# Designing a minibinder against ribosome-binding factor A

The target was ribosome-binding factor A from the Nitrospinae/Tectomicrobia group.

Target sequence: MQYPRAARVAELIHAELSSLLLKEVKDPRVKNVVITRVEVSRDMRLATAHFSRYGEGRGSEEEIAEGLIGLDRAVGFLRAKLGERLELRVVPNLRFLVDRGVAYSDEIERLLAGIRKRERRKKEAR

Starting binder sequence: SLEERLERAIRYFERKLRELERQLRMYRRMLKEAEAQGADEHKILTIEVKIAQLQIIYNFTLRQYKEARMLLKKVRAEAQ

Backbone model:
């Protein structure tokens, strides 16, 4: 359960973090990352941002893993910018977790990946 | 069969694309209304972020849809 103040801070972080990832982080690993939800702890010291990544054809699990690496590398920059934009005296630590709510999409992506692999093997055998 | 699986995937993508198009139209209208009303900066940012995120998802879904259709054509051609 989120407390009202924590919920408000979570909303602000969600919007500003998403904007920063779209406009200011240049690391290609965070390209096409979507923050789906943010939760803030009772003591306001931890923000957990859930994300998905809509990559360009390498398979969702590999692209999500790259996204997490890129997000983790950007944490210091993101925290500093959140502090500036939200004028927070104490900025919560950021933690990133994969949003597992896209399971059906992952199965379709695995189907397409399997078909691509079969088509490549057919071409190589010719 | 591989053809049937691709046909199911294509129908899923078509439904998803229609839903995303509807949502994009709705949020773009909301943005115009919010701007016209002089809504605060945070409200404008929130709507703009939502549109950008939906666009990312739309572009990804469209790529998968086009790929699935291309693969279905190949599978059907090989099966004749």

Every structure and binding outcome described here was predicted by computer, and none was measured.

Round 1. The substitution Q53H, in the binder's second helix, gave higher predicted affinity and was carried forward. Glutamine had rested against target V34 and hydrogen-bonded to S18 and the backbone of I35. Histidine kept only the V34 contact. Its flat ring may have fitted that surface well enough to outweigh the lost hydrogen bonds, though the contacts alone did not explain the gain.

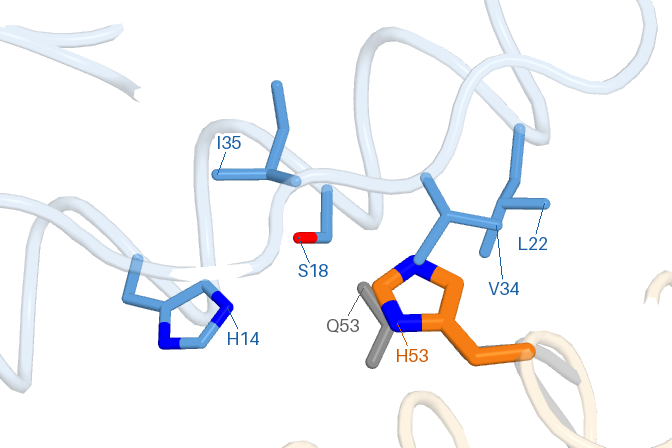
Q53H, with the old side chain in gray, the new one in orange, and target residues including S18, V34 and I35 in blue. In every panel, a dashed line is a polar contact in that particular model; a bond that most other predictions lack is treated as absent in the text.

Round 2. L6F, in the first helix, scored far below the best design so far and was discarded. Leucine and phenylalanine both lay against target I115, so the larger ring found no new partner. Elsewhere, binder K74 came close to target K123, another positive charge. The extra bulk may have nudged the helices into a less favorable arrangement.

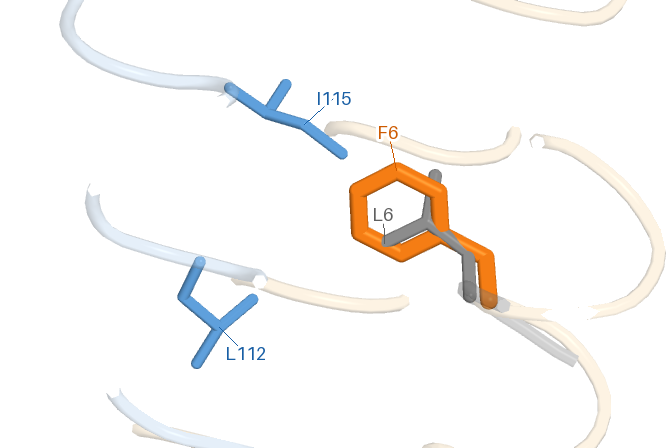
L6F beside target L112 and I115.

Round 3. F60R and E78D were made together in the second helix, and computed binding went down sharply. Arginine traded phenylalanine's contacts with target Y54 and G55 for a salt bridge to D106. Aspartate had no stable partner, whereas glutamate had paired with target K122 while sitting near the like-charged E119. The binder also shifted: its Y12, H42 and L45 lost contact with target I108, L12 and A15, respectively, its M26 met A15 and S18, and its R15 approached the positive R37. The damage could not be assigned to either substitution alone, and neither was kept.

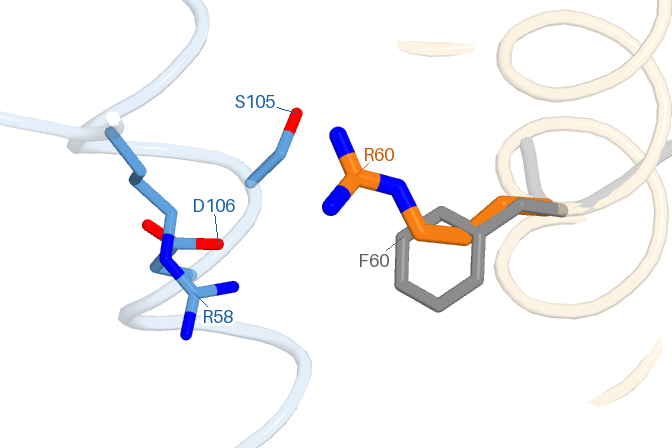
F60R near target R58, S105 and D106, with the old binder laid onto the new pose.

Round 4. With V49Q, in the second helix, predicted affinity was much lower, so valine stayed. It had nestled against S18 and S19 on a target helix, but the glutamine variant could not be placed reliably on the target. A longer, polar side chain may have been hard to accommodate where the helices met.

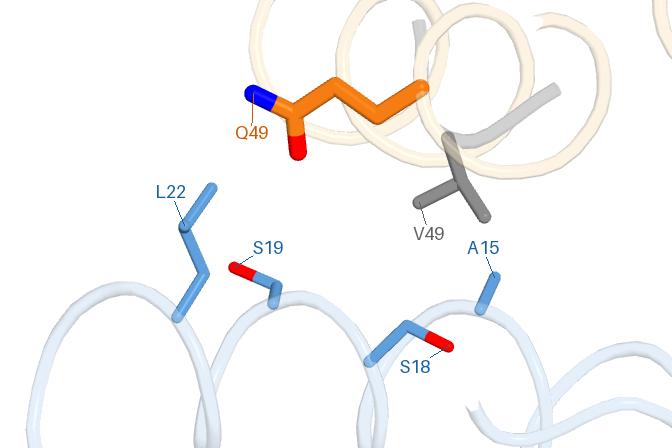
V49Q with target A15, S18, S19 and L22.

Round 5. V49L, at the same position, scored far below the best design so far and was dropped. Valine's fit against target S18 and S19 again gave way to an uncertain binding arrangement. Because leucine is hydrophobic too, polarity alone could not account for both results. Size or shape seemed the likelier constraint, as leucine and glutamine both reach farther than valine.

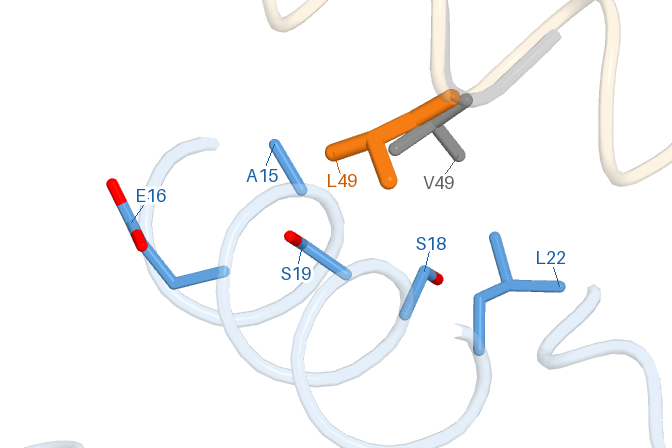
V49L laid onto the earlier design's pose, near target A15, S18, S19 and L22.

Round 6. R5Q in the first helix was paired with L71Y in the second, and computed binding went up. Glutamine preserved arginine's contact with target L111. Tyrosine kept leucine's contact with target I115 and also reached E119, while binder F60 lost touch with target G55. The broader ring may have covered more of the target helix, but removing a positive charge at position 5 could also have helped. Both substitutions were carried forward.

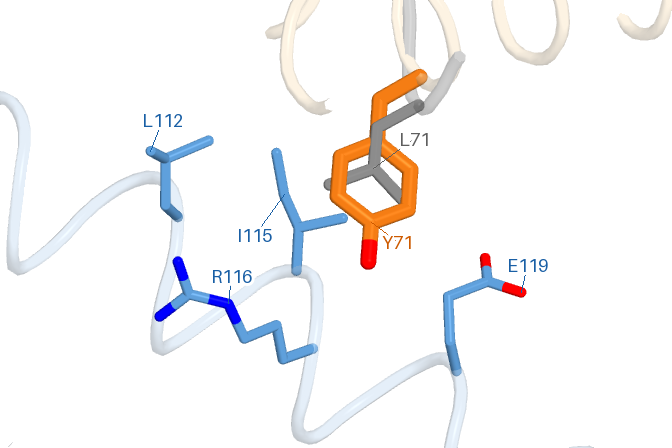
L71Y alongside target L112, I115, R116 and E119.

Round 7. H42F, early in the second helix, left predicted affinity about the same and was not adopted. Histidine had touched target L12, and phenylalanine touched both L12 and A15. Farther along, binder K74 lost a salt bridge with target E119. These changes may have offset each other, or neither may have mattered much.

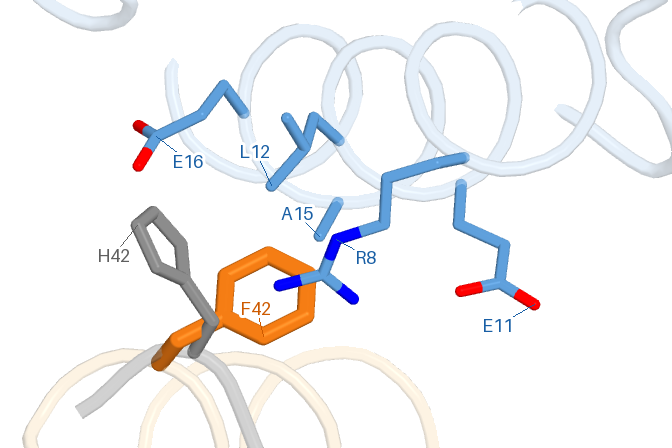
H42F among target R8, E11, L12, A15 and E16.

Round 8. The neighboring substitution E41A scored about level with the best design so far. Neither glutamate nor alanine made lasting contact with the target, which probably explained why the charge could be removed at no evident cost. The binder kept E41.

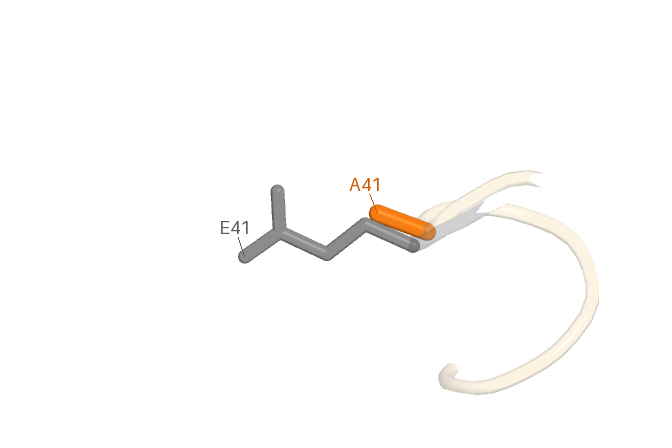
E41A, with no target residue close enough to be drawn.

Round 9. When F60Q was tried in the second helix, computed binding went down steeply. In the best design so far, phenylalanine lay against target Y54, G59 and Y104. Glutamine held on to Y54 and hydrogen-bonded to the backbone of G55, but lost the other contacts. A polar link was apparently a poor replacement for an aromatic ring among tyrosines, and F60 was retained.

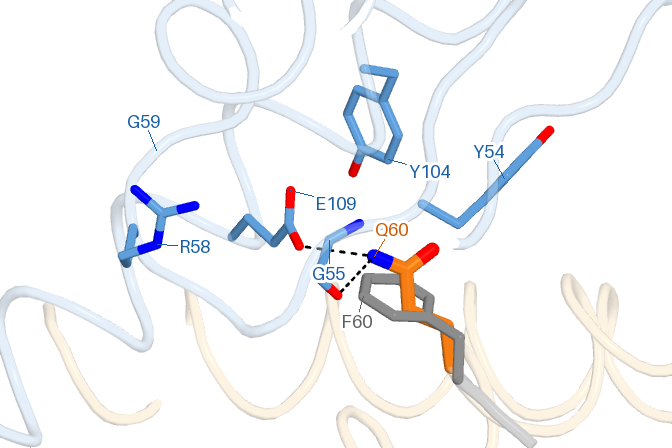
F60Q with target residues including Y54, G55, G59 and Y104.

Round 10. Predicted affinity was lower with H53N, in the second helix, so histidine remained. Both side chains touched V34 on a target strand, leaving no change of partner to explain the result. With histidine now ahead of both glutamine and asparagine, its ring seemed to suit this spot better than an amide.

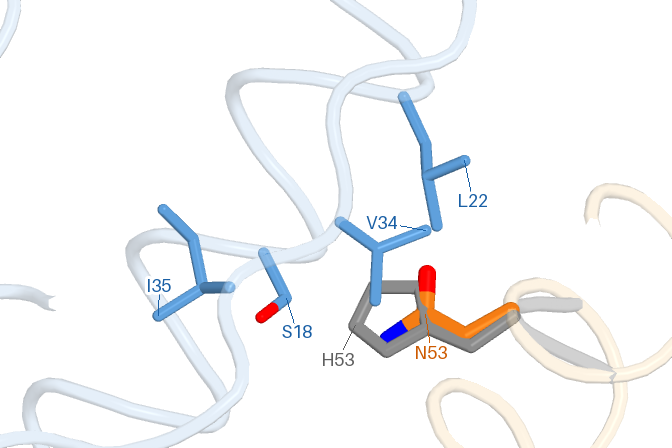
H53N near target S18, L22, V34 and I35.

Round 11. K74Q, late in the second helix, made little difference to computed binding and was not kept. Lysine's salt bridge with target E119 became a hydrogen bond from glutamine to the same residue. Either a neutral polar partner was sufficient, or this contact contributed little in the first place.

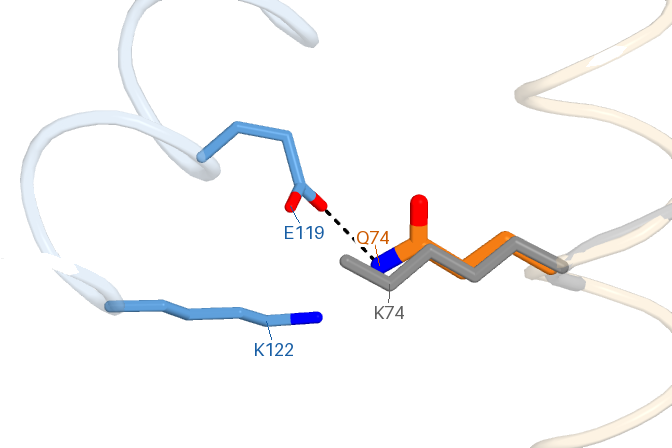
K74Q beside target E119 and K122.

Round 12. The adjacent second-helix substitutions R63I and Q64R together scored below the best design so far. Isoleucine stayed against target E56 but lacked arginine's hydrogen bond to the G55 backbone. At position 64, glutamine had touched target L112 and hydrogen-bonded to R116; the incoming arginine formed a salt bridge with E109 but brought its positive charge close to R116. Lost hydrogen bonding, charge repulsion or both could have been responsible, and the pair was rejected.

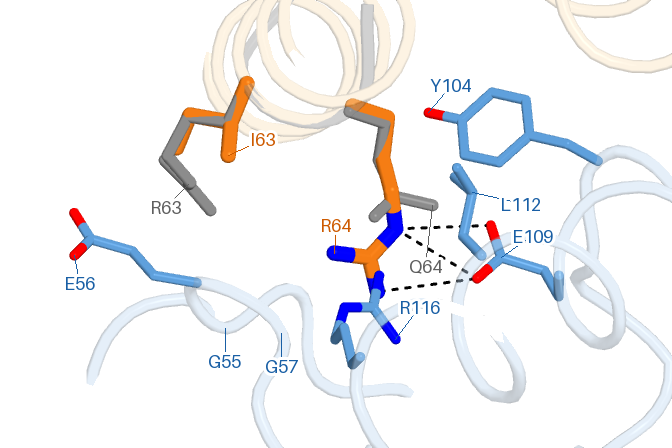
R63I and Q64R with target residues including G55, E56, E109, L112 and R116.

Round 13. Q64F on its own gave far lower predicted affinity and was set aside. Phenylalanine contacted target Y104, L112 and R116, but could not reproduce glutamine's hydrogen bond to R116. Binder A9 also came away from target I108. The site appeared to favor a moderately sized polar residue over a bulky ring that could disturb nearby packing.

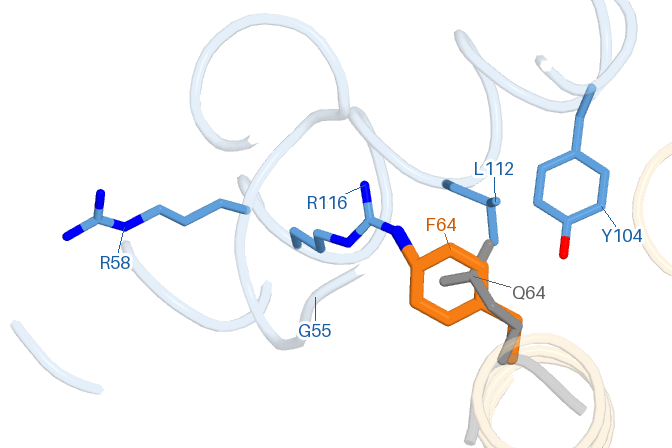
Q64F among target G55, R58, Y104, L112 and R116.

Round 14. Combining H53D and E67K in the second helix sent computed binding down, and neither was retained. Aspartate still touched target V34, as histidine had. Lysine, however, lost glutamate's salt bridge with target R116 and found no consistent partner. Reversing that charge was a plausible cause, but so was replacing the ring at position 53 with a small acid.

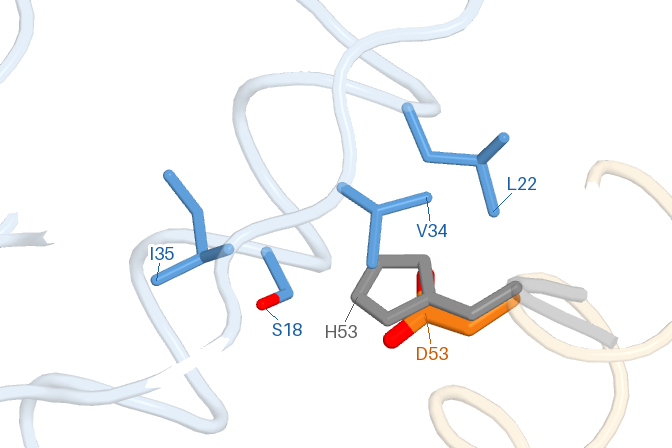
H53D near target S18, L22, V34 and I35.

Round 15. With A52E, in the middle of the second helix, predicted affinity was essentially unchanged. Glutamate leaned on target L22 just as alanine had, perhaps using its carbon chain while leaving the charged tip in solvent. The position tolerated the larger residue without benefiting from it, so alanine stayed.

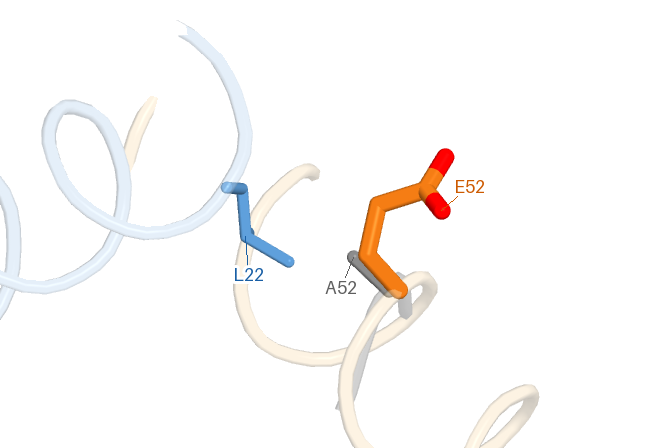
A52E next to target L22.

Round 16. F13A, in the first helix, scored above the best design so far and was carried forward. Phenylalanine had pressed against target I108 and L112, whereas alanine only grazed I108. New contacts appeared on the other helix: binder F60 met target G55 and E109, and binder R63 formed a salt bridge with E109. Removing the ring may have let this part of the target settle more favorably against the second helix.

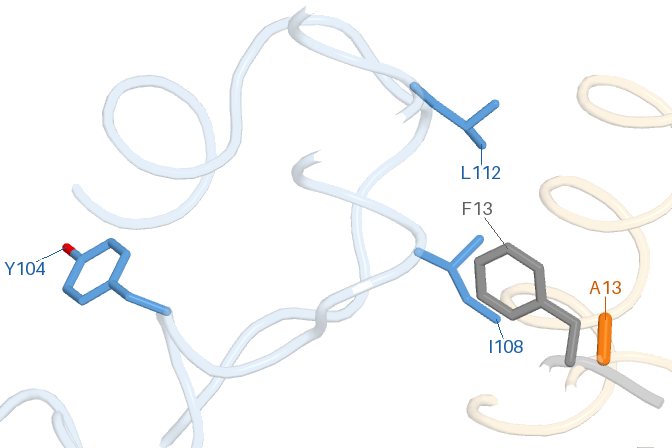
F13A with target Y104, I108 and L112.

Round 17. Computed binding went down a long way with V49R, in the second helix, and the substitution was discarded. Valine had been tucked against target A15, S18 and S19, while the arginine variant had no dependable placement. Polar, hydrophobic and charged replacements had now fared alike, suggesting that their shared extra length was the problem.

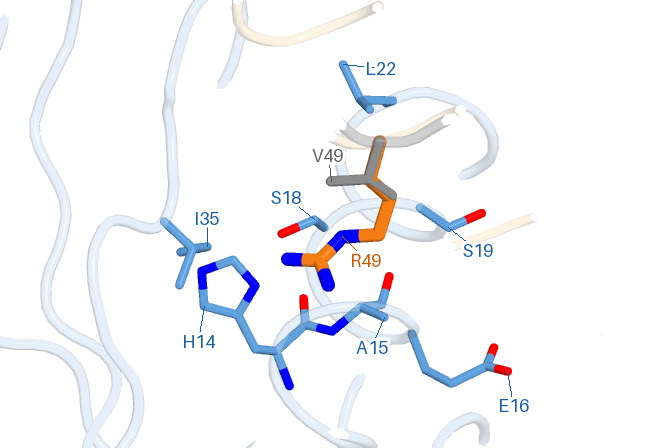
V49R laid onto the earlier design's pose, with target residues including A15, S18, S19 and L22.

Round 18. E78T, near the binder's C-terminus, scored about the same as the best design so far and was not adopted. Glutamate had only brushed target K122, and threonine made no persistent contact. This tolerance hinted that F60R had been the more harmful substitution in round 3, although both the replacement at position 78 and the surrounding design differed.

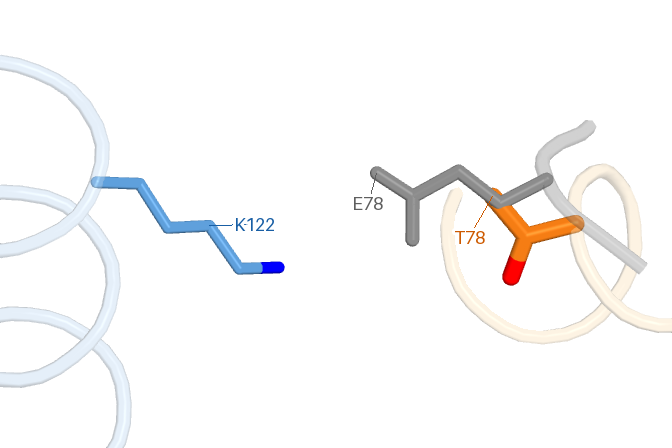
E78T near target K122.

The best design overall came from round 16 and carried R5Q, F13A, Q53H and L71Y. Its predicted affinity was far higher than that of the starting binder, and its interface was modelled with confidence.

Final binder sequence: SLEEQLERAIRYAERKLRELERQLRMYRRMLKEAEAQGADEHKILTIEVKIAHLQIIYNFTLRQYKEARMYLKKVRAEAQ

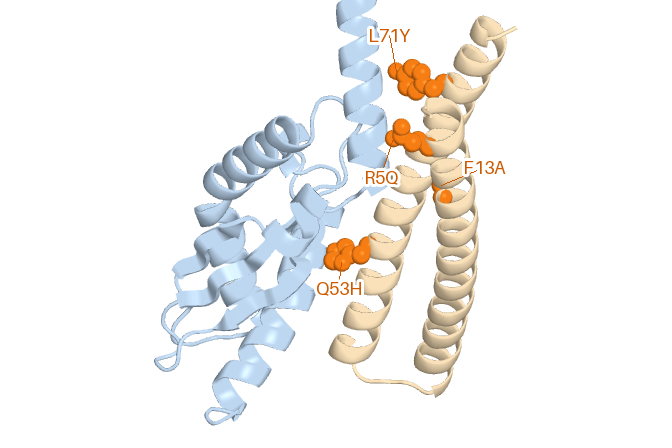
The whole final complex, with the target in pale blue, the binder in pale orange and the side chains that differ from the start as orange spheres.

Taken together, the predictions favored a binder whose second helix carried most of the interface. The clearest preferences were a compact valine at position 49 against target A15, S18 and S19, and an aromatic phenylalanine at 60 against target Y54. Histidine was the best residue tried at 53, beside target V34. At 64 the predictions favored neutral, polar glutamine, which in the final model hydrogen-bonded to target D106 and E109 while touching I108 and L112. Binder R63 and E67 supplied complementary charges for target E109 and R116, though neither was changed on its own. Binder L45, I56 and I57 added hydrophobic contacts that were never tested.

Along the target helix bearing I108, L111, L112 and I115, the predictions favored a small alanine at binder position 13 and leucine at 6. They also favored glutamine at 5 together with tyrosine at 71, the latter ending up against target L112 and I115. Binder positions 41, 42, 52, 74 and 78 each tolerated the substitution tried there alone. The changes to avoid, by these predictions, were longer side chains at 49, polar replacements for the ring at 60, and phenylalanine at 6, 13 or 64, where a large hydrophobic group touched the target yet gave lower computed binding.